Client: One threonine on a target strand meets three consecutive residues of my nanobody. The target is a bacterial GIY-YIG domain-containing protein.

Target sequence: MAYFVYILRTSSNTLYTGQTSNLGRRLKDHKEKSSRSAKYIRYFPSFELVYTETFPSRIGAMRRELQLKRWPKAKKEALISSDLKLLKEL

Starting nanobody: QVQLVESGGGLVQAGDSLRLACAASGITSSILDVGWFRQAPGKEREYIARIILITGSTYYADSVKGRYTISRDNAKNTAYLQMNSLKPEDTANYYCAAASNIRGGSFEEYYDYWGQGTQVTVSS

Here is the predicted structure of the unmutated complex.
């Protein structure tokens, strides 16, 4: 079973980091602004999926999600664009 | 493992249309992103279009925007590139590519699997 860490870019150009075992269902929840959607995402008119990372375990994905949530936006942008040199400096 | 096969290339005249297909086989359920690239002789490979399979979102390079349309048929594990109003400068070998993860750019390094290419030649 695969677990995903993902990053959404909101219509206001902010970043949201999440974790799920079912990326399709989670993205549908966010798009439909259901009660299962994150409160933060429901505030914005739209979003775009800009990054995913796959893990074999939920614990690994949860730890990565927590790590990414602590990062400043510039470091997440370097991750999204796969700029490994810049990422290491930030 | 995923294998990609492009088809639909050929020789056409300027102003014509062509439809390319990218058929995927193997463990296709892991694919999240399909892109199209092209390479003219002696040039670097150029991004042209991508589709995020799970959302249906499509993206295009400025050089083809408005003339090309990317689409999908998930039941057939196939992505399509509809190319309209073709110009001689569109002459290239066209490649489809697939990735099991999403990245924020359209760089060829993001794609894990590549087809062999299909030649499109547009005469004036």
């Amino acid at each position: 079973m695969a677990y995903f860490v993902y990053i959404l870019r909101t219509s206001s150009n902010t970043l949201y980091t999440g974790q799920t075992s079912n990326l399709g269902r989670r993205l549908k929840d966010h798009k439909e602004k259901s009660s299962r959607s994150a409160k933060y995402i429901r505030y914005f008119p739209s979003f775009e999926l800009v990054y995913t990372e796959t893990f074999p375990s939920r614990i690994g994905a949860m730890r990565r999600e927590l790590q990414l949530k602590r990062w400043p936006k510039a470091k997440k942008e370097a991750l999204i664009s796969s700029d490994l040199k810049l990422l290491k400096e930030l | 493992q995923v294998q990609l096969v492009e088809s639909g290339g050929g020789l056409v005249q300027a102003g014509d249309s062509l439809r390319l297909a990218c058929a995927a086989s193997g463990i296709t359920s892991s694919i999240l992103d399909v892109g199209w690239f092209r390479q003219a002789p002696g040039k670097e490979r150029e991004y042209i279009a991508r589709i995020i399979l799970i959302t249906g979102s499509t993206y295009y390079a400025d050089s083809v925007k408005g003339r090309y349309t990317i689409s999908r048929d998930n039941a057939k594990n196939t992505a399509y590139l509809q190319m309209n109003s073709l110009k001689p400068e569109d002459t290239a070998n066209y490649y489809c590519a697939a990735a099991s993860n999403i990245r924020g750019g359209s760089f060829e390094e993001y794609y894990d699997y590549w087809g062999q290419g299909t030649q499109v030649t547009v005469s004036s």

Consultant: That is target T52, contacted by N101, I102 and R103 in the binder's CDR3 loop, numbering sequentially along each chain. Every structure and outcome here is computed, and none is a laboratory measurement.

Client: Will the target be bound less tightly after N101->G?

Consultant: Yes, far less tightly, by prediction. This CDR3 asparagine hydrogen-bonds to target T52 and T54 and rests against T52. With glycine, no reliable pose emerges, plausibly because those bonds are lost and the loop becomes floppier. The start remains the running best.

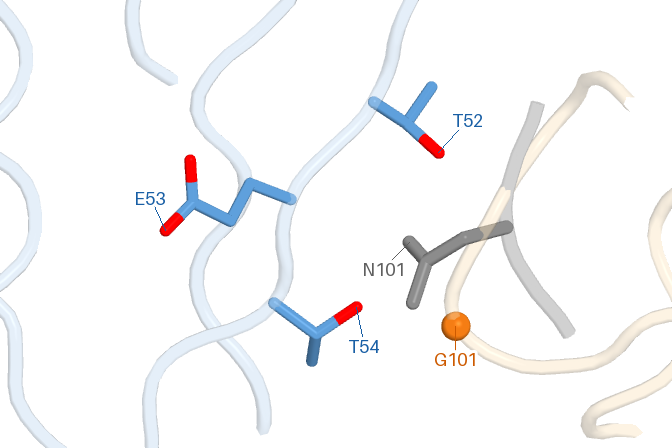
N101->G laid onto the earlier pose, with the old side chain gray, the new residue orange, and target T52, E53 and T54 blue. In every panel, a dashed line is a polar contact in that particular model; a bond that most other predictions lack is treated as absent in the text.

Client: Could T55->V give the binder a tighter hold?

Consultant: No, a much looser predicted hold. This CDR2 threonine only grazes target L27, yet the valine variant cannot be placed with confidence. The contacts do not explain why exchanging a hydroxyl for a methyl costs so much. T55 stays.

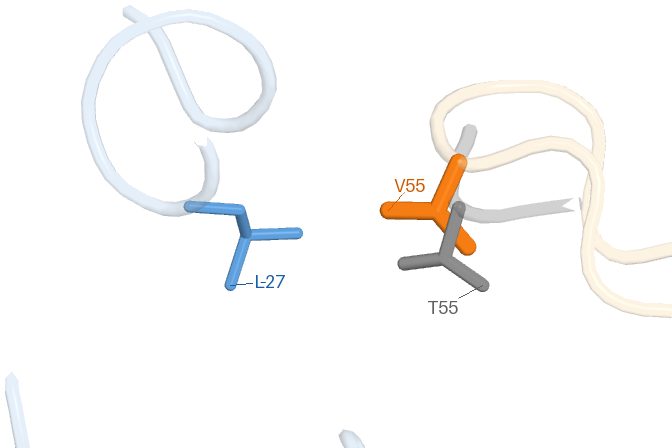
T55->V beside target L27.

Client: Does Y110->P raise, lower or preserve binding?

Consultant: It lowers predicted binding sharply. The CDR3 tyrosine lies against target S81 and S82 and hydrogen-bonds to the S81 backbone. Proline leaves the docking uncertain, perhaps because its ring constrains the loop's backbone, and is discarded.

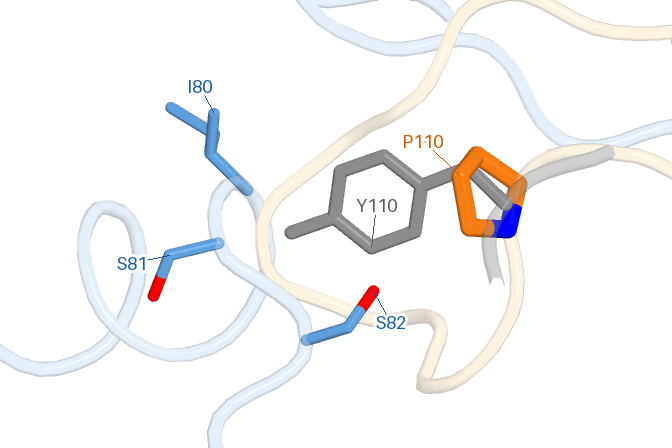
Y110->P laid onto the earlier pose, near target I80, S81 and S82.

Client: What is the verdict on Y59->K + Y110->N?

Consultant: Beneficial, as modelled. In CDR2, Y59 packs against and hydrogen-bonds to target E48, whereas the positive lysine forms a salt bridge with that acid. In CDR3, N110 gives up the tyrosine's contacts and just brushes target S82. Binder N101 also gains packing against target E53. Neither substitution can take the credit alone, and both enter the running best.

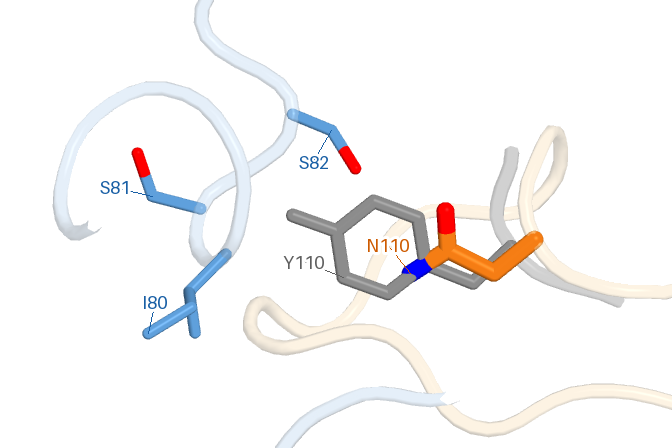
Y110->N with target I80, S81 and S82.

Client: Will binding be less tight after L32->F?

Consultant: Yes, it is predicted to weaken. This CDR1 leucine skims target L23 and T52, while phenylalanine settles against target F4. Binder I54 gains target G24, but binder N101 loses E53. The larger ring may shift the binder's seating, and L32 is kept.

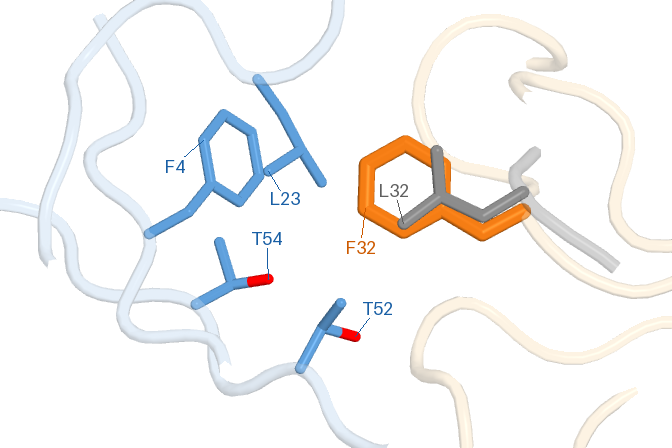
L32->F among target F4, L23, T52 and T54.

Client: Could R103->Y tighten the hold?

Consultant: No, the expected hold is far looser. In CDR3, arginine lies against target Y51 and hydrogen-bonds to the T52 backbone. Tyrosine yields no trustworthy pose, suggesting that a rigid ring cannot reproduce that flexible reach. R103 stays.

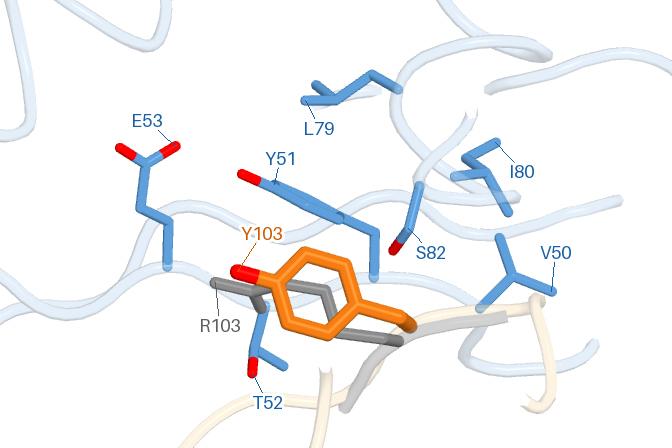
R103->Y with target V50 through E53, L79, I80 and S82.

Client: Tell me whether I54->D raises, lowers or preserves binding.

Consultant: It greatly lowers computed binding and is dropped. This CDR2 isoleucine covers target L23 and L27, a hydrophobic patch on a helix. With aspartate there is no convincing complex, probably because burying a charge against leucines is costly.

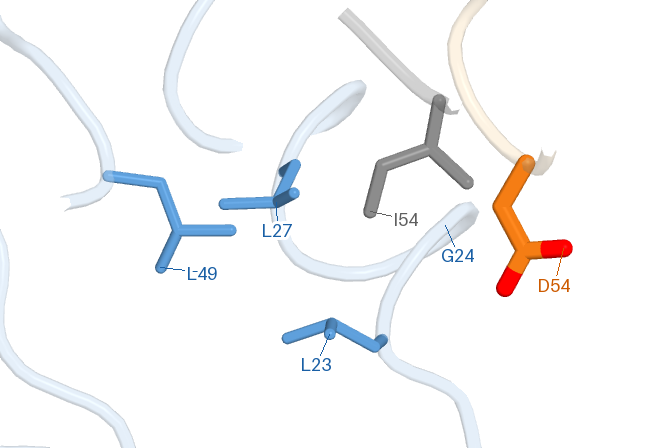
I54->D near target L23, G24, L27 and L49.

Client: Your verdict on I102->L?

Consultant: Strongly detrimental in the prediction. Isoleucine packs along target L49, V50, Y51 and T52, while its backbone hydrogen-bonds to T52. Leucine retains those bonds but loses Y51. The two are the same size, so shape is the likely issue: isoleucine branches at the beta carbon, next to the backbone, which suits an extended, strand-like conformation. Leucine is not adopted.

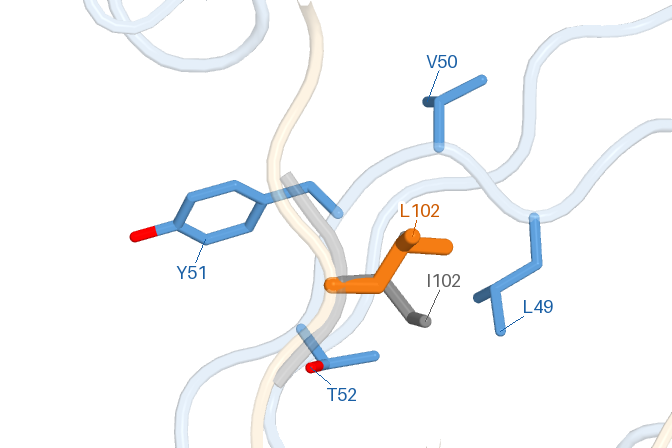
I102->L along target L49, V50, Y51 and T52.

Client: Will the target be held less tightly after G104->L?

Consultant: Yes, less tightly, as modelled. Both residues make a backbone hydrogen bond from CDR3 to target I80. Leucine adds packing against I80, but binder N101 loses target E53. Extra bulk may nudge the loop out of position, and glycine stays.

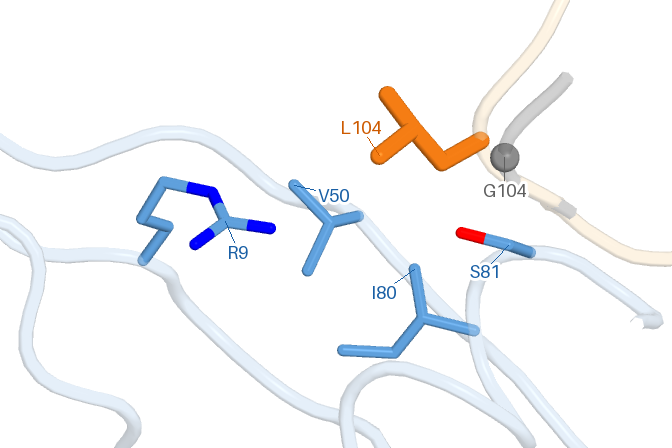
G104->L with target R9, V50, I80 and S81.

Client: Could K59->R give a firmer grip?

Consultant: No, the predicted grip stays similar. Lysine's salt bridge to target E48 disappears, and arginine finds no lasting contact despite having the same charge. That suggests the bridge itself contributes little. The running best keeps K59.

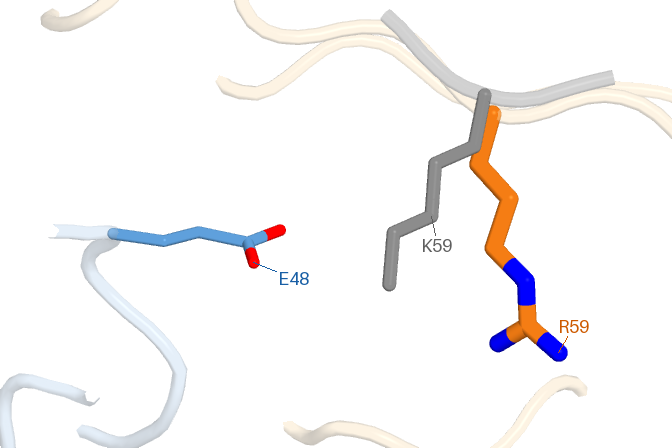
K59->R beside target E48.

Client: Does S100->Y raise, lower or preserve binding?

Consultant: It roughly preserves computed binding. This CDR3 serine scarcely reaches target T54, and tyrosine only grazes T52 and T54. The position seems too peripheral for a ring to matter, and serine is retained.

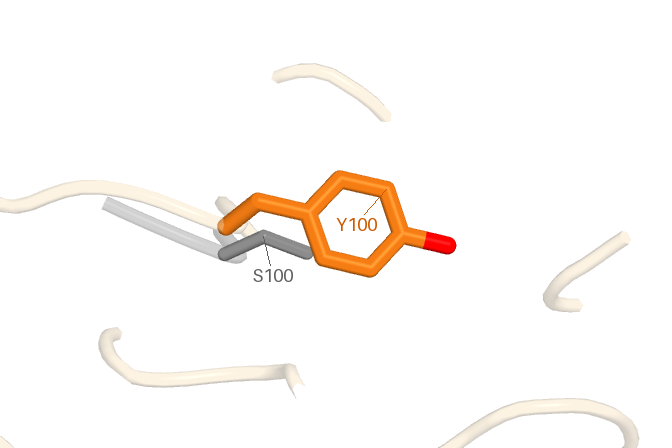
S100->Y, with no target residue near enough to be drawn.

Client: And the verdict on I54->F?

Consultant: Detrimental, by prediction. Phenylalanine keeps isoleucine's contacts with target L23 and L27 and adds G24. Binder R50 also gains a salt bridge to target E48, and binder I52 meets target L49. These gains do not explain the decline, though the patch may prefer a smaller aliphatic group. I54 stays.

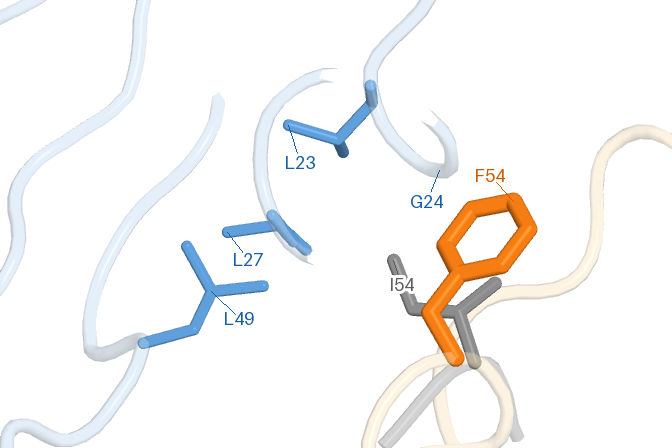
I54->F near target L23, G24, L27 and L49.

Client: Will R103->S leave the target less tightly bound?

Consultant: Yes, weaker binding is expected. Serine trades arginine's contacts with target Y51 and T52 for hydrogen bonds to target S82 and the I80 backbone. These apparently cannot replace a long side chain lying on the strand, so arginine remains.

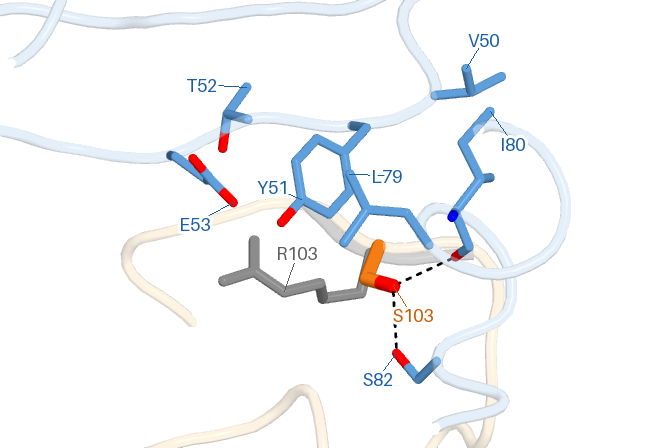
R103->S with target V50 through E53, L79, I80 and S82.

Client: Could R103->Y + G104->A strengthen the hold?

Consultant: No, the modelled hold is far looser. The original pair engages target Y51, T52 and I80, whereas the variant has no dependable placement. Tyrosine alone already has that effect, so this trial shows only that alanine does not rescue it. Neither is kept.

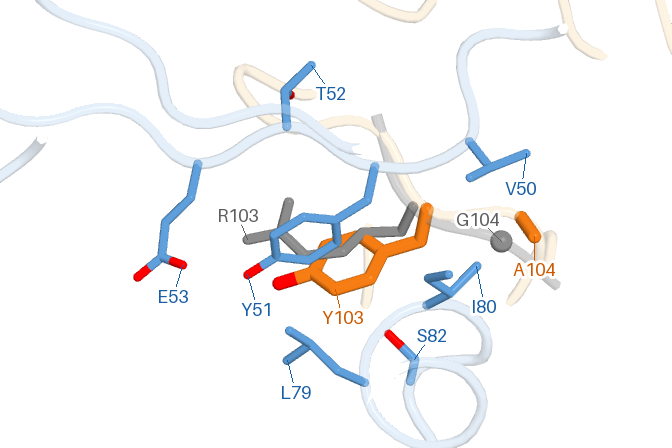
R103->Y + G104->A with target V50 through E53, L79, I80 and S82.

Client: Does L32->W + G104->D raise, lower or preserve binding?

Consultant: It lowers predicted binding. Tryptophan replaces leucine's glancing contacts with packing against target F4 and L23. Aspartate keeps glycine's backbone bond to target I80, adds one to V50, packs against both and forms a salt bridge with target R9. The richer contacts do not account for the loss, and neither substitution can be singled out. Both are dropped.

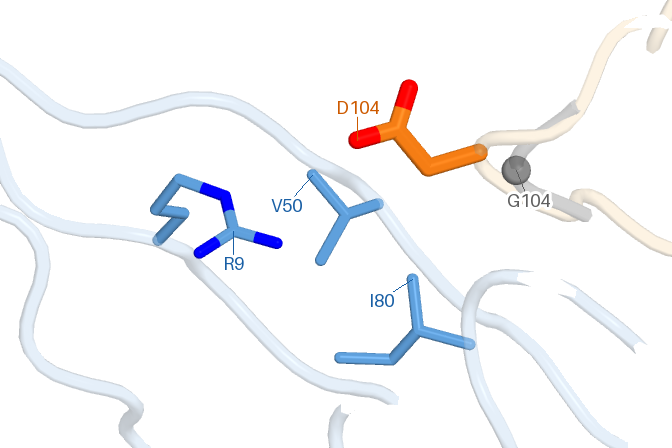
G104->D with target R9, V50 and I80.

Client: What is the verdict on I102->V?

Consultant: Beneficial, according to the prediction. Valine loses target L49 but keeps the packing against V50, Y51 and T52 and the hydrogen bonds to T52. Unlike leucine, it shares isoleucine's beta branch, and its smaller size may let the loop sit more comfortably along the strand. V102 joins the running best.

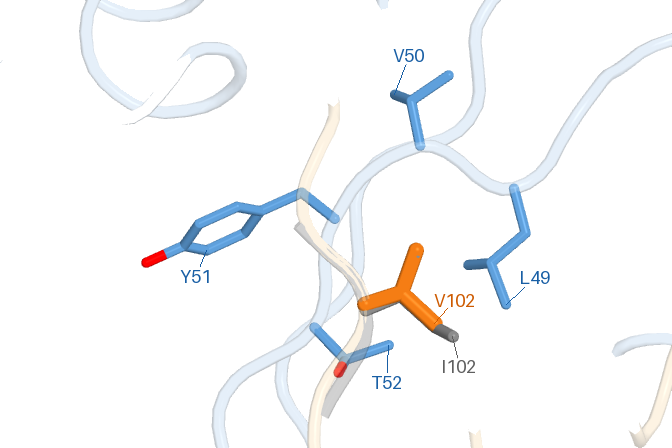
I102->V along target L49, V50, Y51 and T52.

Client: Will the target be bound less tightly after G105->V?

Consultant: No, more tightly, as computed. This CDR3 glycine hardly meets target I80 and S81, while valine rests on S81. Binder V102 now reaches target L49, binder G104 gains a backbone bond to target V50, and binder F107 packs against target S82. Valine may steady the whole loop, and it is carried forward.

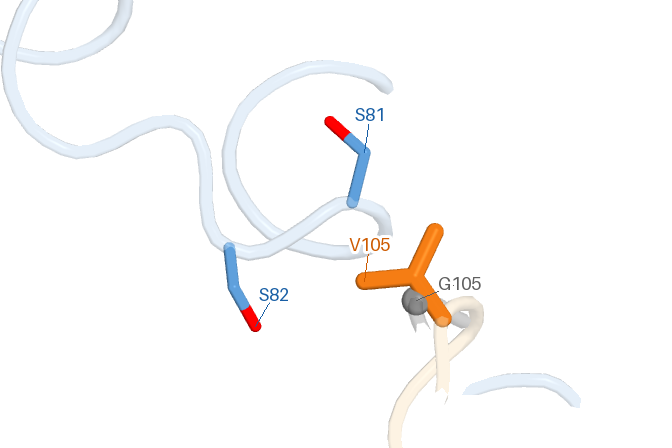
G105->V beside target S81 and S82.

Client: Could V102->M give a tighter hold?

Consultant: No, a far looser one is predicted. Valine fits along target L49 through T52, but methionine gives no credible pose. Its long, unbranched chain probably suits this spot poorly, consistent with a preference for compact beta-branched residues. V102 stays.

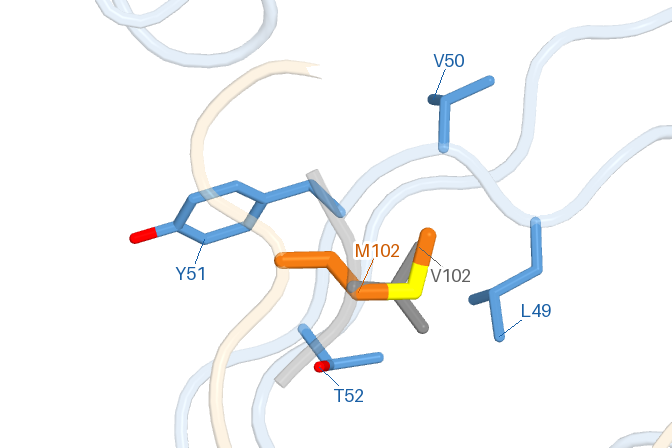
V102->M along target L49, V50, Y51 and T52.

Client: Which design is best overall?

Consultant: The one carrying Y59->K + I102->V + G105->V + Y110->N. It is predicted to bind far better than the start, with a confidently modelled interface.

Its sequence: QVQLVESGGGLVQAGDSLRLACAASGITSSILDVGWFRQAPGKEREYIARIILITGSTKYADSVKGRYTISRDNAKNTAYLQMNSLKPEDTANYYCAAASNVRGVSFEENYDYWGQGTQVTVSS

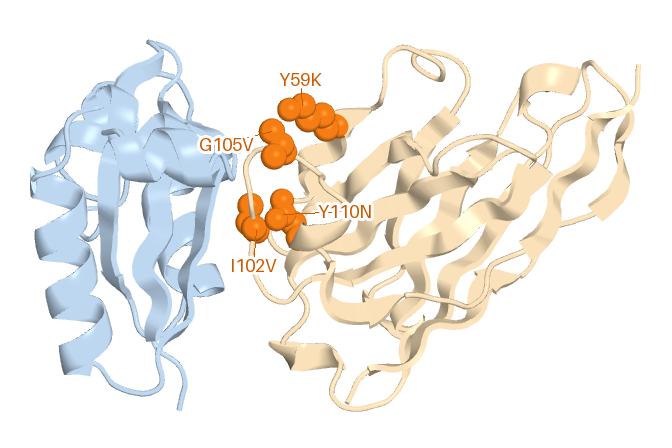
The whole final complex, with the target pale blue, the binder pale orange and side chains that differ from the start as orange spheres.

Client: So what does this target want from a binder?

Consultant: The predictions favor a CDR3 lying along the target strand from L49 to T54, secured by backbone hydrogen bonds. On the binder, that means asparagine at 101 to bond with the two threonines, a compact beta-branched residue at 102, preferably valine, and arginine at 103 against target Y51. Glycine is favored at 104, where the backbone bonds to target V50 and I80, and valine at 105 against target S81. Binder F107 and N110 meet target S82.

In CDR2, they favor isoleucine at 54 on target L23 and L27, and threonine at 55, which ends up against target L49. In CDR1, leucine at 32 rests on target T52. Binder K59 and N110 help as a pair, although arginine does about as well at 59, and position 100 tolerates tyrosine.

They argue against glycine at binder position 101, leucine or methionine at 102, tyrosine or serine at 103, bulk at 104, proline at 110, valine at 55, aspartate at 54, and aromatic rings at 32 or 54. Several variants add contacts yet fare worse, so the predictions appear to favor a well-fitting shape over extra contact.